The target is a bacterial PadR family transcriptional regulator: MTRGSHLGELEELVLLAAMRLGRDAYGAAIRRELRRRAGRAPSVSTIYVTLMRLEEKGFVRSRLGDSTSPRGGRPKRLFEPTPEGVEELQAARQVRERMWEGLEALEAGGAGGDGGG

The starting binder is a nanobody, numbered sequentially along its chain: QVQLVESGGGLVQPGGSLRLSCAASGFDFLMYAMTWVRQAPGKGPEWIATIDALLTTYYDDSTKGRFTISRDNAKNTLYLQMTSLKPEDTALYYCAKLRGMHLVAPGLDIDYRGPGTQVTVSS

Predicted structure:
């Protein structure tokens, strides 16, 4: 059965950051999102390795950005989530929600009865 | 071409229920946030609910608890389940595709909308 998680922890975080950035995600932008929202700051090269693994799994696709910029330099490789990647994020979230079921009541403390009840 | 077609409206008594559908085509439905808006005669548009690409839902306070937005990505269909309907819910209801996968800034960034389906709540 290949039903195990298709996403490692960093892969999931990188894919979520790409969702927030839309069609124009790239390594440095993803790193800023991870730092700001998750307190994580892997190297830009680690993020690109992670993006390449996600692309091999079909969860993102890439293109070269336009090279018409007057700044020069080489075009950035841009990434965007695929429909399969979005579905994988949804599935991962649902698994965690199922595992959390019932634990929310323990965290919130007991729902009080009326005492007289 | 992007198409959004609403259905399921009609005449219903106060306290009743209706389920609206919005059939979507011409774009990758599961990749976009979708929303329901209504417009009563002589009033401006009123946002009801949004569901994003990660299935997070957002509701206006006036209908929270009575209306439920959902989507079926396999059928490319958006839904609005309405219960405990009141005469003030009478309006043209339409669905809309937002430009992005989630709500990014205050307000709605509507890209396309459907023609709507009429809901009339009356004795």
């Amino acid at each position: 059965m290949t039903r195990g998680s298709h996403l490692g922890e960093l892969e999931e975080l990188v894919l979520l950051a790409a969702m927030r950035l839309g069609r124009d995600a790239y390594g440095a932008a993803i790193r800023r999102e991870l730092r700001r929202r998750a307190g994580r700051a892997p190297s830009v090269s680690t993020i690109y390795v992670t993006l390449m693994r996600l692309e091999e799994k079909g969860f993102v696709r890439s293109r070269l950005g336009d090279s018409t910029s007057p700044r020069g330099g080489r075009p950035k490789r841009l990434f965007e989530p695929t429909p399969e990647g979005v579905e994988e994020l949804q599935a991962a979230r649902q698994v965690r929600e199922r595992m959390w079921e019932g634990l929310e009541a323990l965290e919130a403390g007991g729902a009080g009865g009326d005492g007289g009840g | 071409q992007v198409q959004l077609v609403e259905s399921g409206g009609g005449l219903v008594q106060p306290g009743g229920s209706l389920r609206l559908s919005c059939a979507a085509s011409g774009f990758d439905f599961l990749m976009y946030a979708m929303t329901w808006v209504r417009q009563a005669p002589g009033k401006g548009p009123e946002w009801i609910a949004t569901i994003d690409a990660l299935l997070t839902t957002y509701y206006d306070d006036s209908t929270k608890g009575r209306f439920t937005i959902s989507r079926d990505n396999a059928k490319n269909t958006l839904y609005l389940q309405m219960t405990s309907l009141k005469p003030e819910d009478t309006a043209l209801y339409y669905c809309a595709k937002l430009r992005g996968m989630h709500l990014v800034a205050p307000g709605l960034d509507i890209d396309y909308r459907g023609p709507g389906t009429q809901v009339t709540v009356s004795s």

All structures and binding changes described here are computed predictions, not laboratory measurements.

The first mutant carries M101Y, in the binder's CDR3, where methionine rests against the target's helical M19 and strand residue P81. After this mutation, the binder is predicted to hold the target more tightly than the starting design does. Tyrosine keeps both contacts and also reaches the target's loop residue G22. Glycine leaves its backbone exposed, and a flat ring probably covers that surface better than a slender chain can. This mutant becomes the running best.

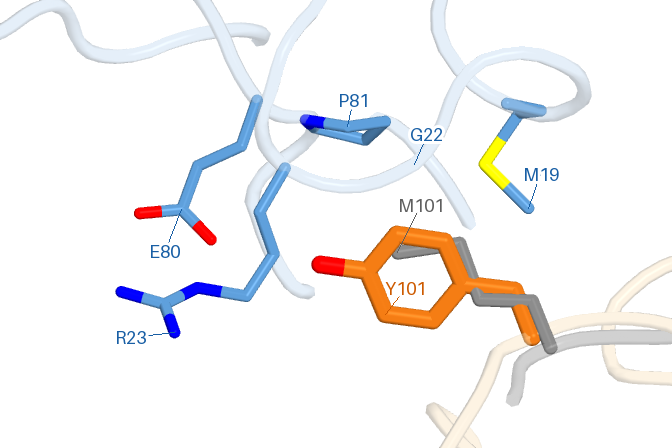
M101Y, with the old side chain in gray, the new one in orange, and target residues M19, G22, R23, E80 and P81 in blue. Only one of the repeated predictions is pictured each time, with dashes for its possible hydrogen bonds; the text follows the consensus of the predictions, so the two can differ.

A53I alters a CDR2 alanine whose backbone forms a hydrogen bond with Q90, on a target helix. The predicted consequence is greatly weakened binding. The mutant cannot be placed on the target with confidence, so its contacts are unknown. A backbone hydrogen bond demands a close approach, which may leave no room for a branched side chain. Alanine stays.

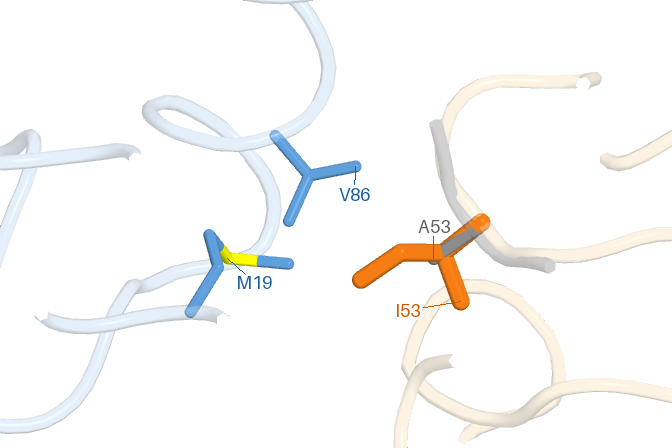
A53I beside target residues M19 and V86.

H102D replaces the CDR3 histidine that lies against the target's helical R20. The computed verdict is a loss, and histidine is retained. No reliable bound arrangement emerges. Although aspartate might seem a natural partner for arginine, it is short and costly to strip of water, and this position may depend more on packing than on charge.

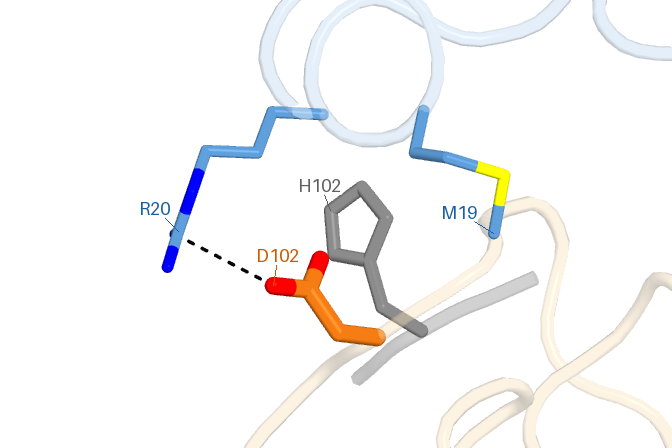
H102D beside target residues M19 and R20.

Y101F removes the hydroxyl from the CDR3 ring that covers the target's M19, G22 and P81. After the change, the binder is expected to hold on about as tightly as the running best does. Phenylalanine touches the same residues, suggesting that the ring supplies most of the benefit in this design. Tyrosine remains.

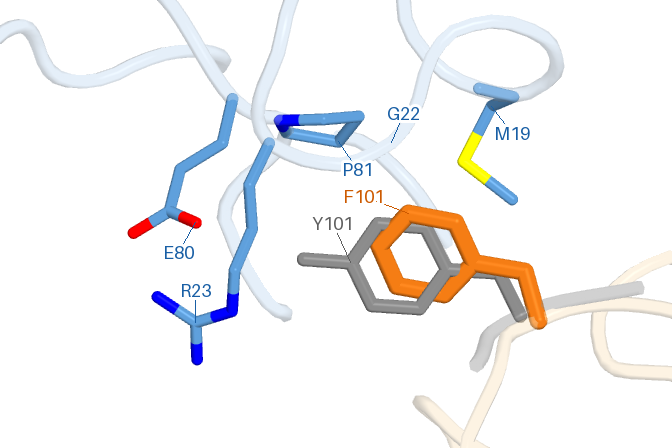
Y101F with target residues M19, G22, R23, E80 and P81.

A105P changes a CDR3 residue that has no persistent contact with the target. The modelled consequence is strengthened binding. Proline makes no lasting contact either, so the contacts do not explain the result. Its ring restricts the backbone and might steady the loop in a useful shape. A105P joins M101Y in the running best.

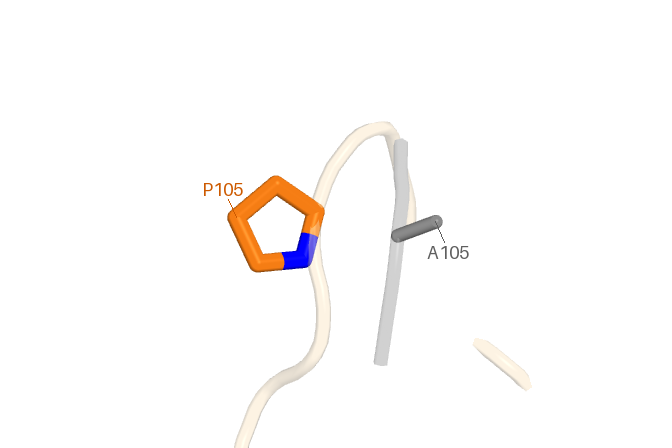
A105P, with no target residue near enough to be drawn.

M31L alters the CDR1 methionine that now lies along the target's P81, T82, P83 and V86, where a strand leads into a helix. The predicted verdict is a loss. Leucine keeps the other contacts but gives up P81. It is similarly hydrophobic, so the difference probably lies in methionine's longer, more flexible chain, which is retained.

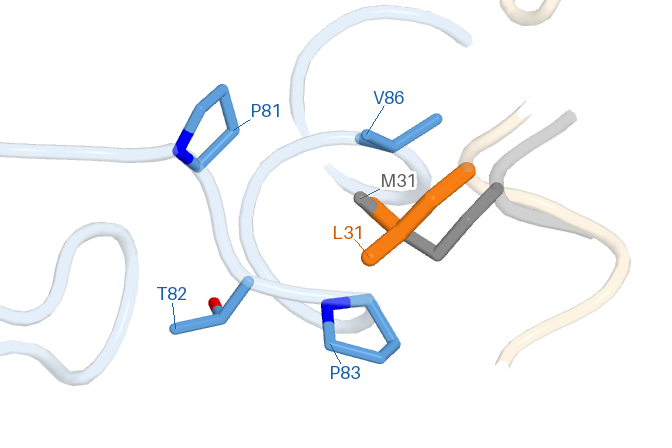
M31L with target residues P81, T82, P83 and V86.

D28I+H102I changes a CDR1 aspartate that only grazes the target's P83, along with the CDR3 histidine against the target's R20. With both mutations, the binder is predicted to hold on far more tightly than the running best does. I28 settles against P83, while I102 meets the target's M19 as well as R20. Nonpolar side chains plausibly suit the proline ring, the methionine and the hydrocarbon stem of arginine, though neither mutation can be credited separately. Both enter the running best.

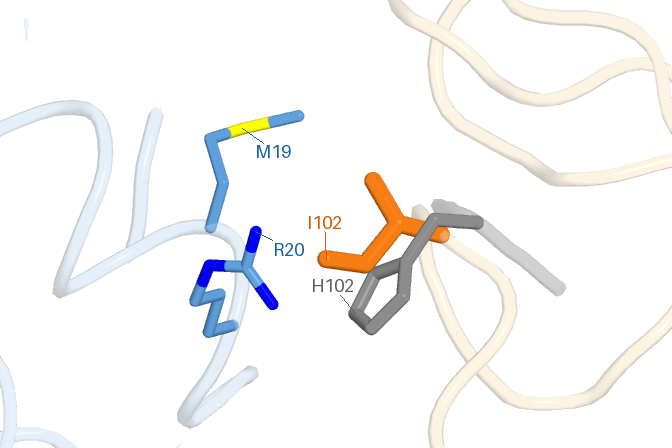
H102I beside target residues M19 and R20.

M31I+L54W combines changes in CDR1 and CDR2. The binder's M31 spans the target's P81, T82, P83 and V86, while L54 touches the target's M19 and L89 and makes a backbone hydrogen bond to R93. The predicted consequence is much weaker binding, and the pair is dropped. No dependable complex is obtained. Isoleucine's branching, tryptophan's bulk or both could spoil the fit.

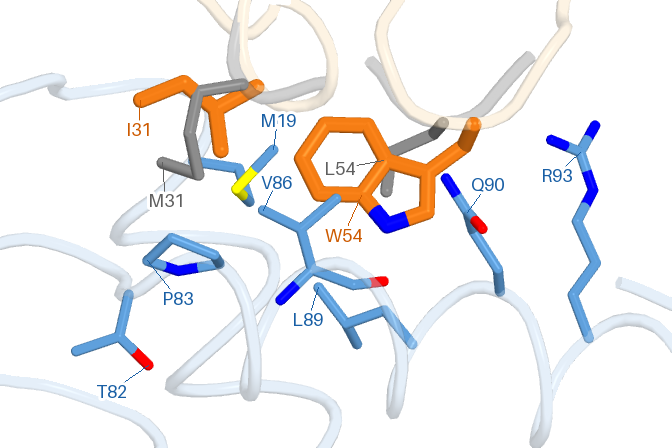
M31I+L54W laid onto the earlier design's pose, with target residues including M19, P83, V86, L89 and R93.

M31Y+Y101V replaces the same CDR1 methionine and the CDR3 tyrosine, which in the running best covers the target's M19, G22 and P81 and now also forms a hydrogen bond with E80. The computed verdict is a large loss, so neither mutation is kept. The binder's placement is uncertain. Valine probably lacks the ring's reach, but this pair cannot show how much each change costs.

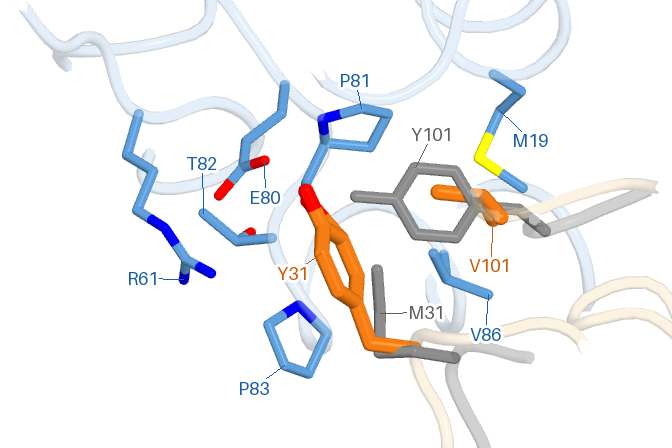
M31Y+Y101V with target residues including M19, E80, P81, P83 and V86.

M31Y alone exchanges the methionine lying along the target's P81, T82, P83 and V86 for tyrosine. After this mutation, the binder is predicted to hold on far more loosely than the running best does. Tyrosine keeps all those contacts and adds a hydrogen bond to the backbone of P81, yet the binder's L55 loses its contact with the target's Q90. The ring may fit only by shifting the binder, so a new local bond need not improve the whole interface. Methionine stays.

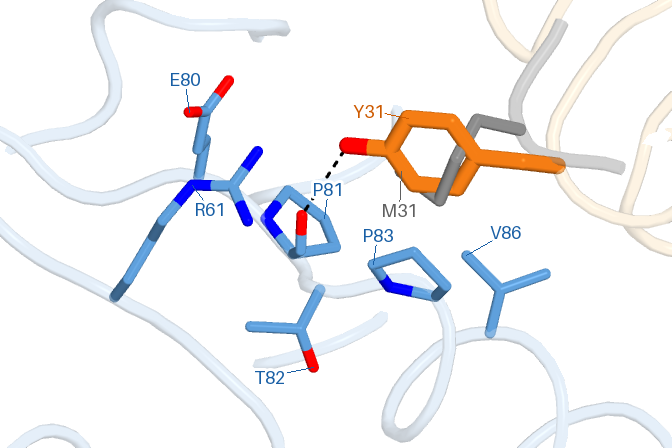
M31Y with target residues R61, E80, P81, T82, P83 and V86.

A53W puts tryptophan in place of the CDR2 alanine whose backbone bonds to the target's Q90. The modelled consequence is severely weakened binding, and the mutation is set aside. There is no trustworthy structure to inspect, but as with isoleucine, crowding at a point of close approach is a reasonable inference.

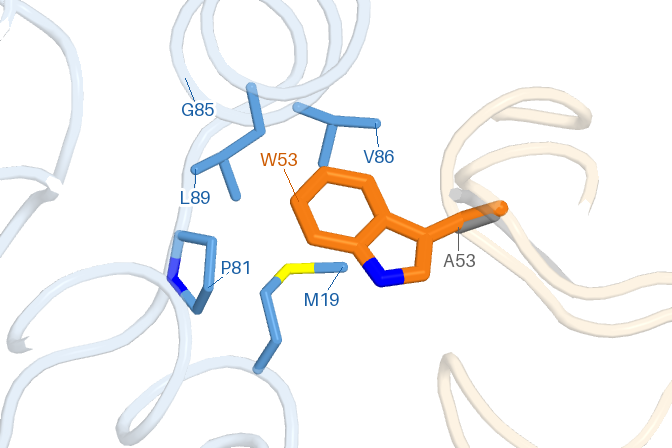
A53W laid onto the earlier design's pose, with target residues M19, P81, G85, V86 and L89.

A53F places a phenyl ring on that same alanine, the backbone partner of the target's Q90. The predicted verdict is a large loss, and alanine is kept. The bound arrangement is again unresolved. Branched and aromatic replacements fare alike here, which points to size as the likely obstacle.

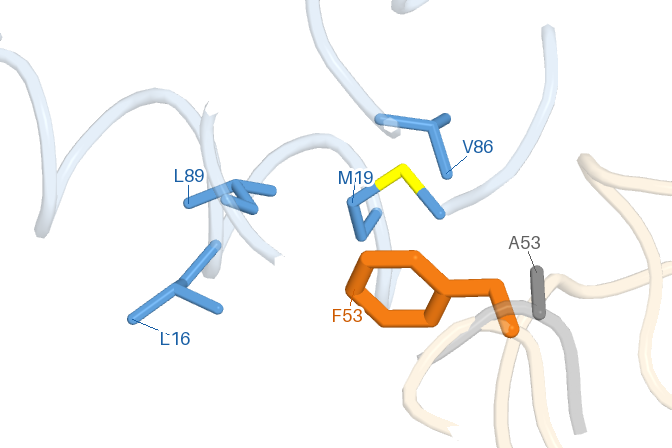
A53F with target residues L16, M19, V86 and L89.

Y101L+I102D alters neighbours in CDR3: the tyrosine that engages the target's M19, G22, E80 and P81, and the isoleucine against its M19 and R20. With this pair, the binder is expected to hold on far more loosely than the running best does. No convincing placement is found, and neither change is adopted. Losing the ring and putting a charge beside M19 could both contribute.

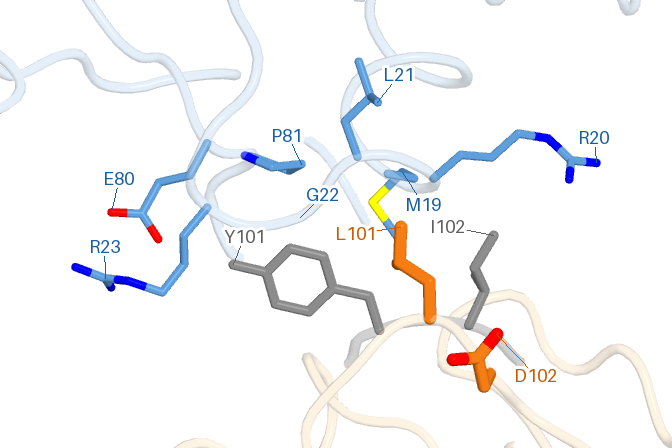
Y101L+I102D laid onto the earlier design's pose, with target residues including M19, R20, G22, E80 and P81.

M31Y+Y101R replaces the CDR1 methionine and the CDR3 tyrosine, whose contact patches meet at the target's P81. The computed consequence is greatly weakened binding. Y31 bonds to the backbone of P81 but packs only against the target's T82, P83 and V86. R101 touches the target's M19 and P81, losing G22 and the bond to E80 despite its complementary charge. Because M31Y is very costly alone, arginine's share is unclear. The pair is discarded.

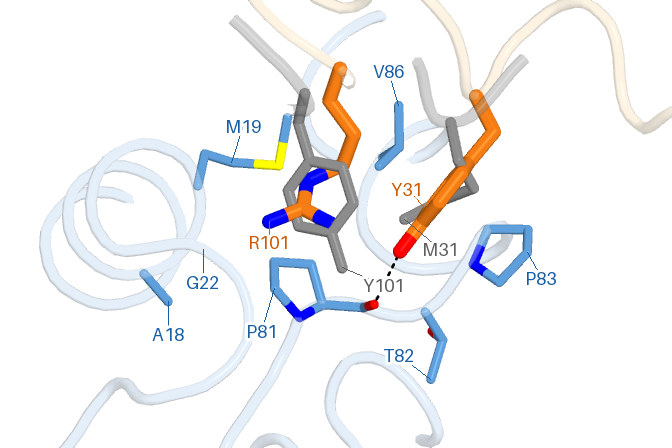
M31Y+Y101R with target residues including M19, G22, P81, P83 and V86.

M31Y+L54W changes the methionine along the target's strand-to-helix junction and the CDR2 leucine that meets its M19, L89 and R93. The predicted verdict is a large loss, leaving the running best unchanged. Contacts cannot be reliably assigned. Two added rings may overfill the interface, although the effect of L54W itself is not isolated.

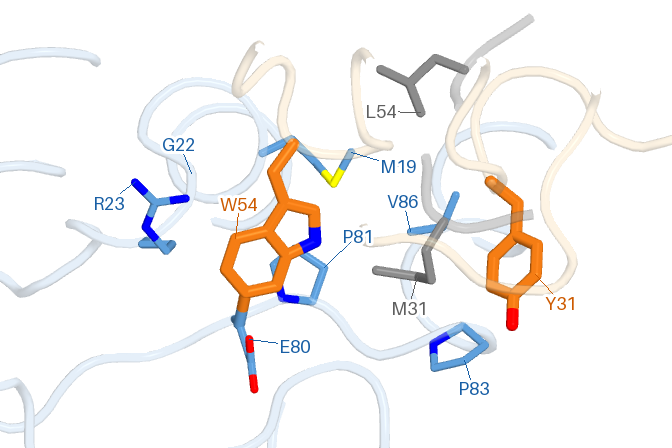
M31Y+L54W with target residues including M19, E80, P81, P83 and V86.

Y101I substitutes isoleucine for the tyrosine that covers the target's M19, G22 and P81 and bonds to E80. After the mutation, the modelled binder holds on far more loosely than the running best does. Isoleucine retains M19 and P81 but engages neither G22 nor E80. Hydrophobic character alone appears insufficient here, and tyrosine stays.

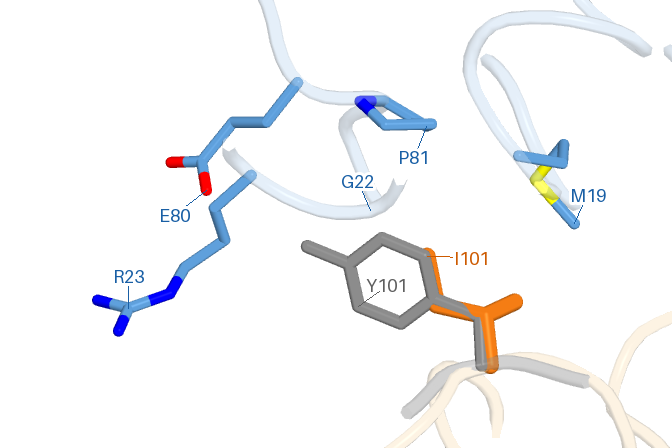
Y101I with target residues M19, G22, R23, E80 and P81.

M31F brings phenylalanine to the CDR1 position that touches the target's P81, T82, P83 and V86. The predicted consequence is much weaker binding, so methionine is retained. The complex is too uncertain to interpret, but the parallel with M31Y suggests that the rigid ring is troublesome with or without a hydroxyl.

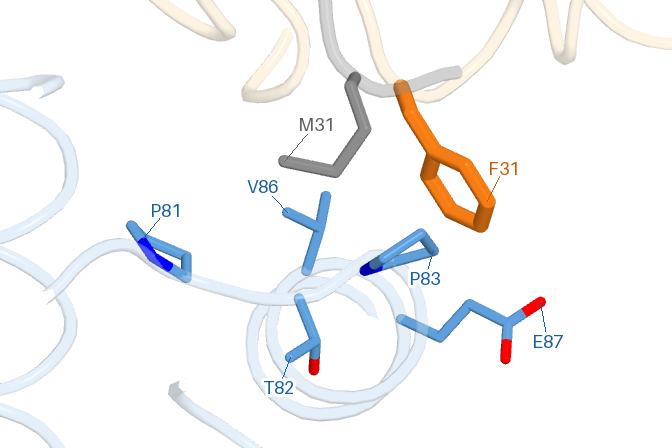
M31F with target residues P81, T82, P83, V86 and E87.

Y101L, on its own, replaces the tyrosine contacting the target's M19, G22, E80 and P81. The computed verdict is a large loss, and the mutation is not kept. Like isoleucine, leucine preserves only the contacts with M19 and P81. Since phenylalanine is tolerated in an earlier design, the missing ring probably matters more than the missing hydroxyl.

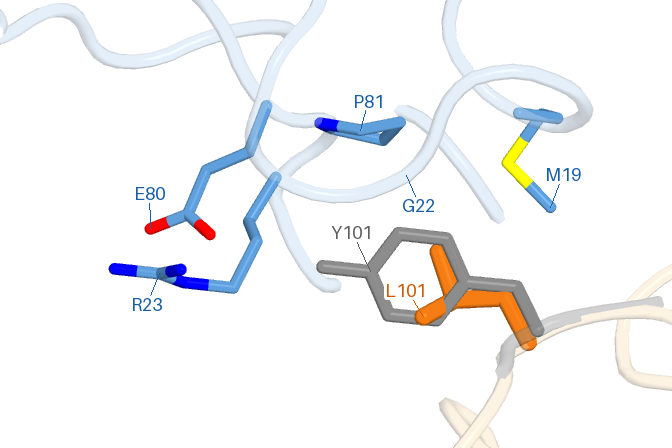
Y101L with target residues M19, G22, R23, E80 and P81.

The best design overall carries D28I+M101Y+H102I+A105P. Its interface is modelled with confidence, and it is predicted to bind far better than the starting nanobody.

Its sequence is: QVQLVESGGGLVQPGGSLRLSCAASGFIFLMYAMTWVRQAPGKGPEWIATIDALLTTYYDDSTKGRFTISRDNAKNTLYLQMTSLKPEDTALYYCAKLRGYILVPPGLDIDYRGPGTQVTVSS

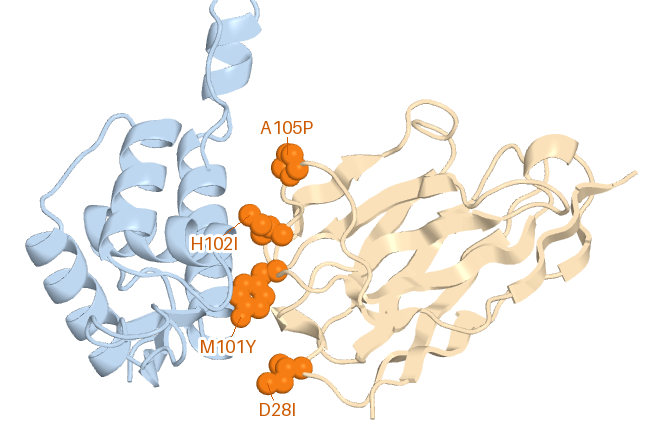
The whole final complex, with the target in pale blue, the binder in pale orange and the side chains of D28I+M101Y+H102I+A105P as orange spheres.

Against this target, the predictions favor a closely fitted, largely nonpolar surface supported by hydrogen bonds. In CDR3, they favor an aromatic ring at 101 to span the target's M19, G22 and P81, with tyrosine also able to bond to E80. Isoleucines at binder positions 28 and 102 are favored as a pair, the first against the target's P83 and the second against its M19 and R20. Proline at 105 helps, apparently indirectly.

In CDR1, flexible methionine is preferred at 31, following the target from P81 to V86. In CDR2, position 53 is best left as a small alanine, its backbone bonded to the target's Q90. The rest of the modelled interface comes from the binder's L30 against P83, V86 and E87, its L54 against M19 and L89, and its L55 against Q90, with hydrogen bonds from T56 and the L54 backbone to the target's R93. None of these four is varied alone, so their preferences remain open.

The predictions argue against enlarging position 53, putting leucine or a ring at 31, trading the ring at 101 for a branched aliphatic chain, and placing aspartate at 102 merely because an arginine lies opposite.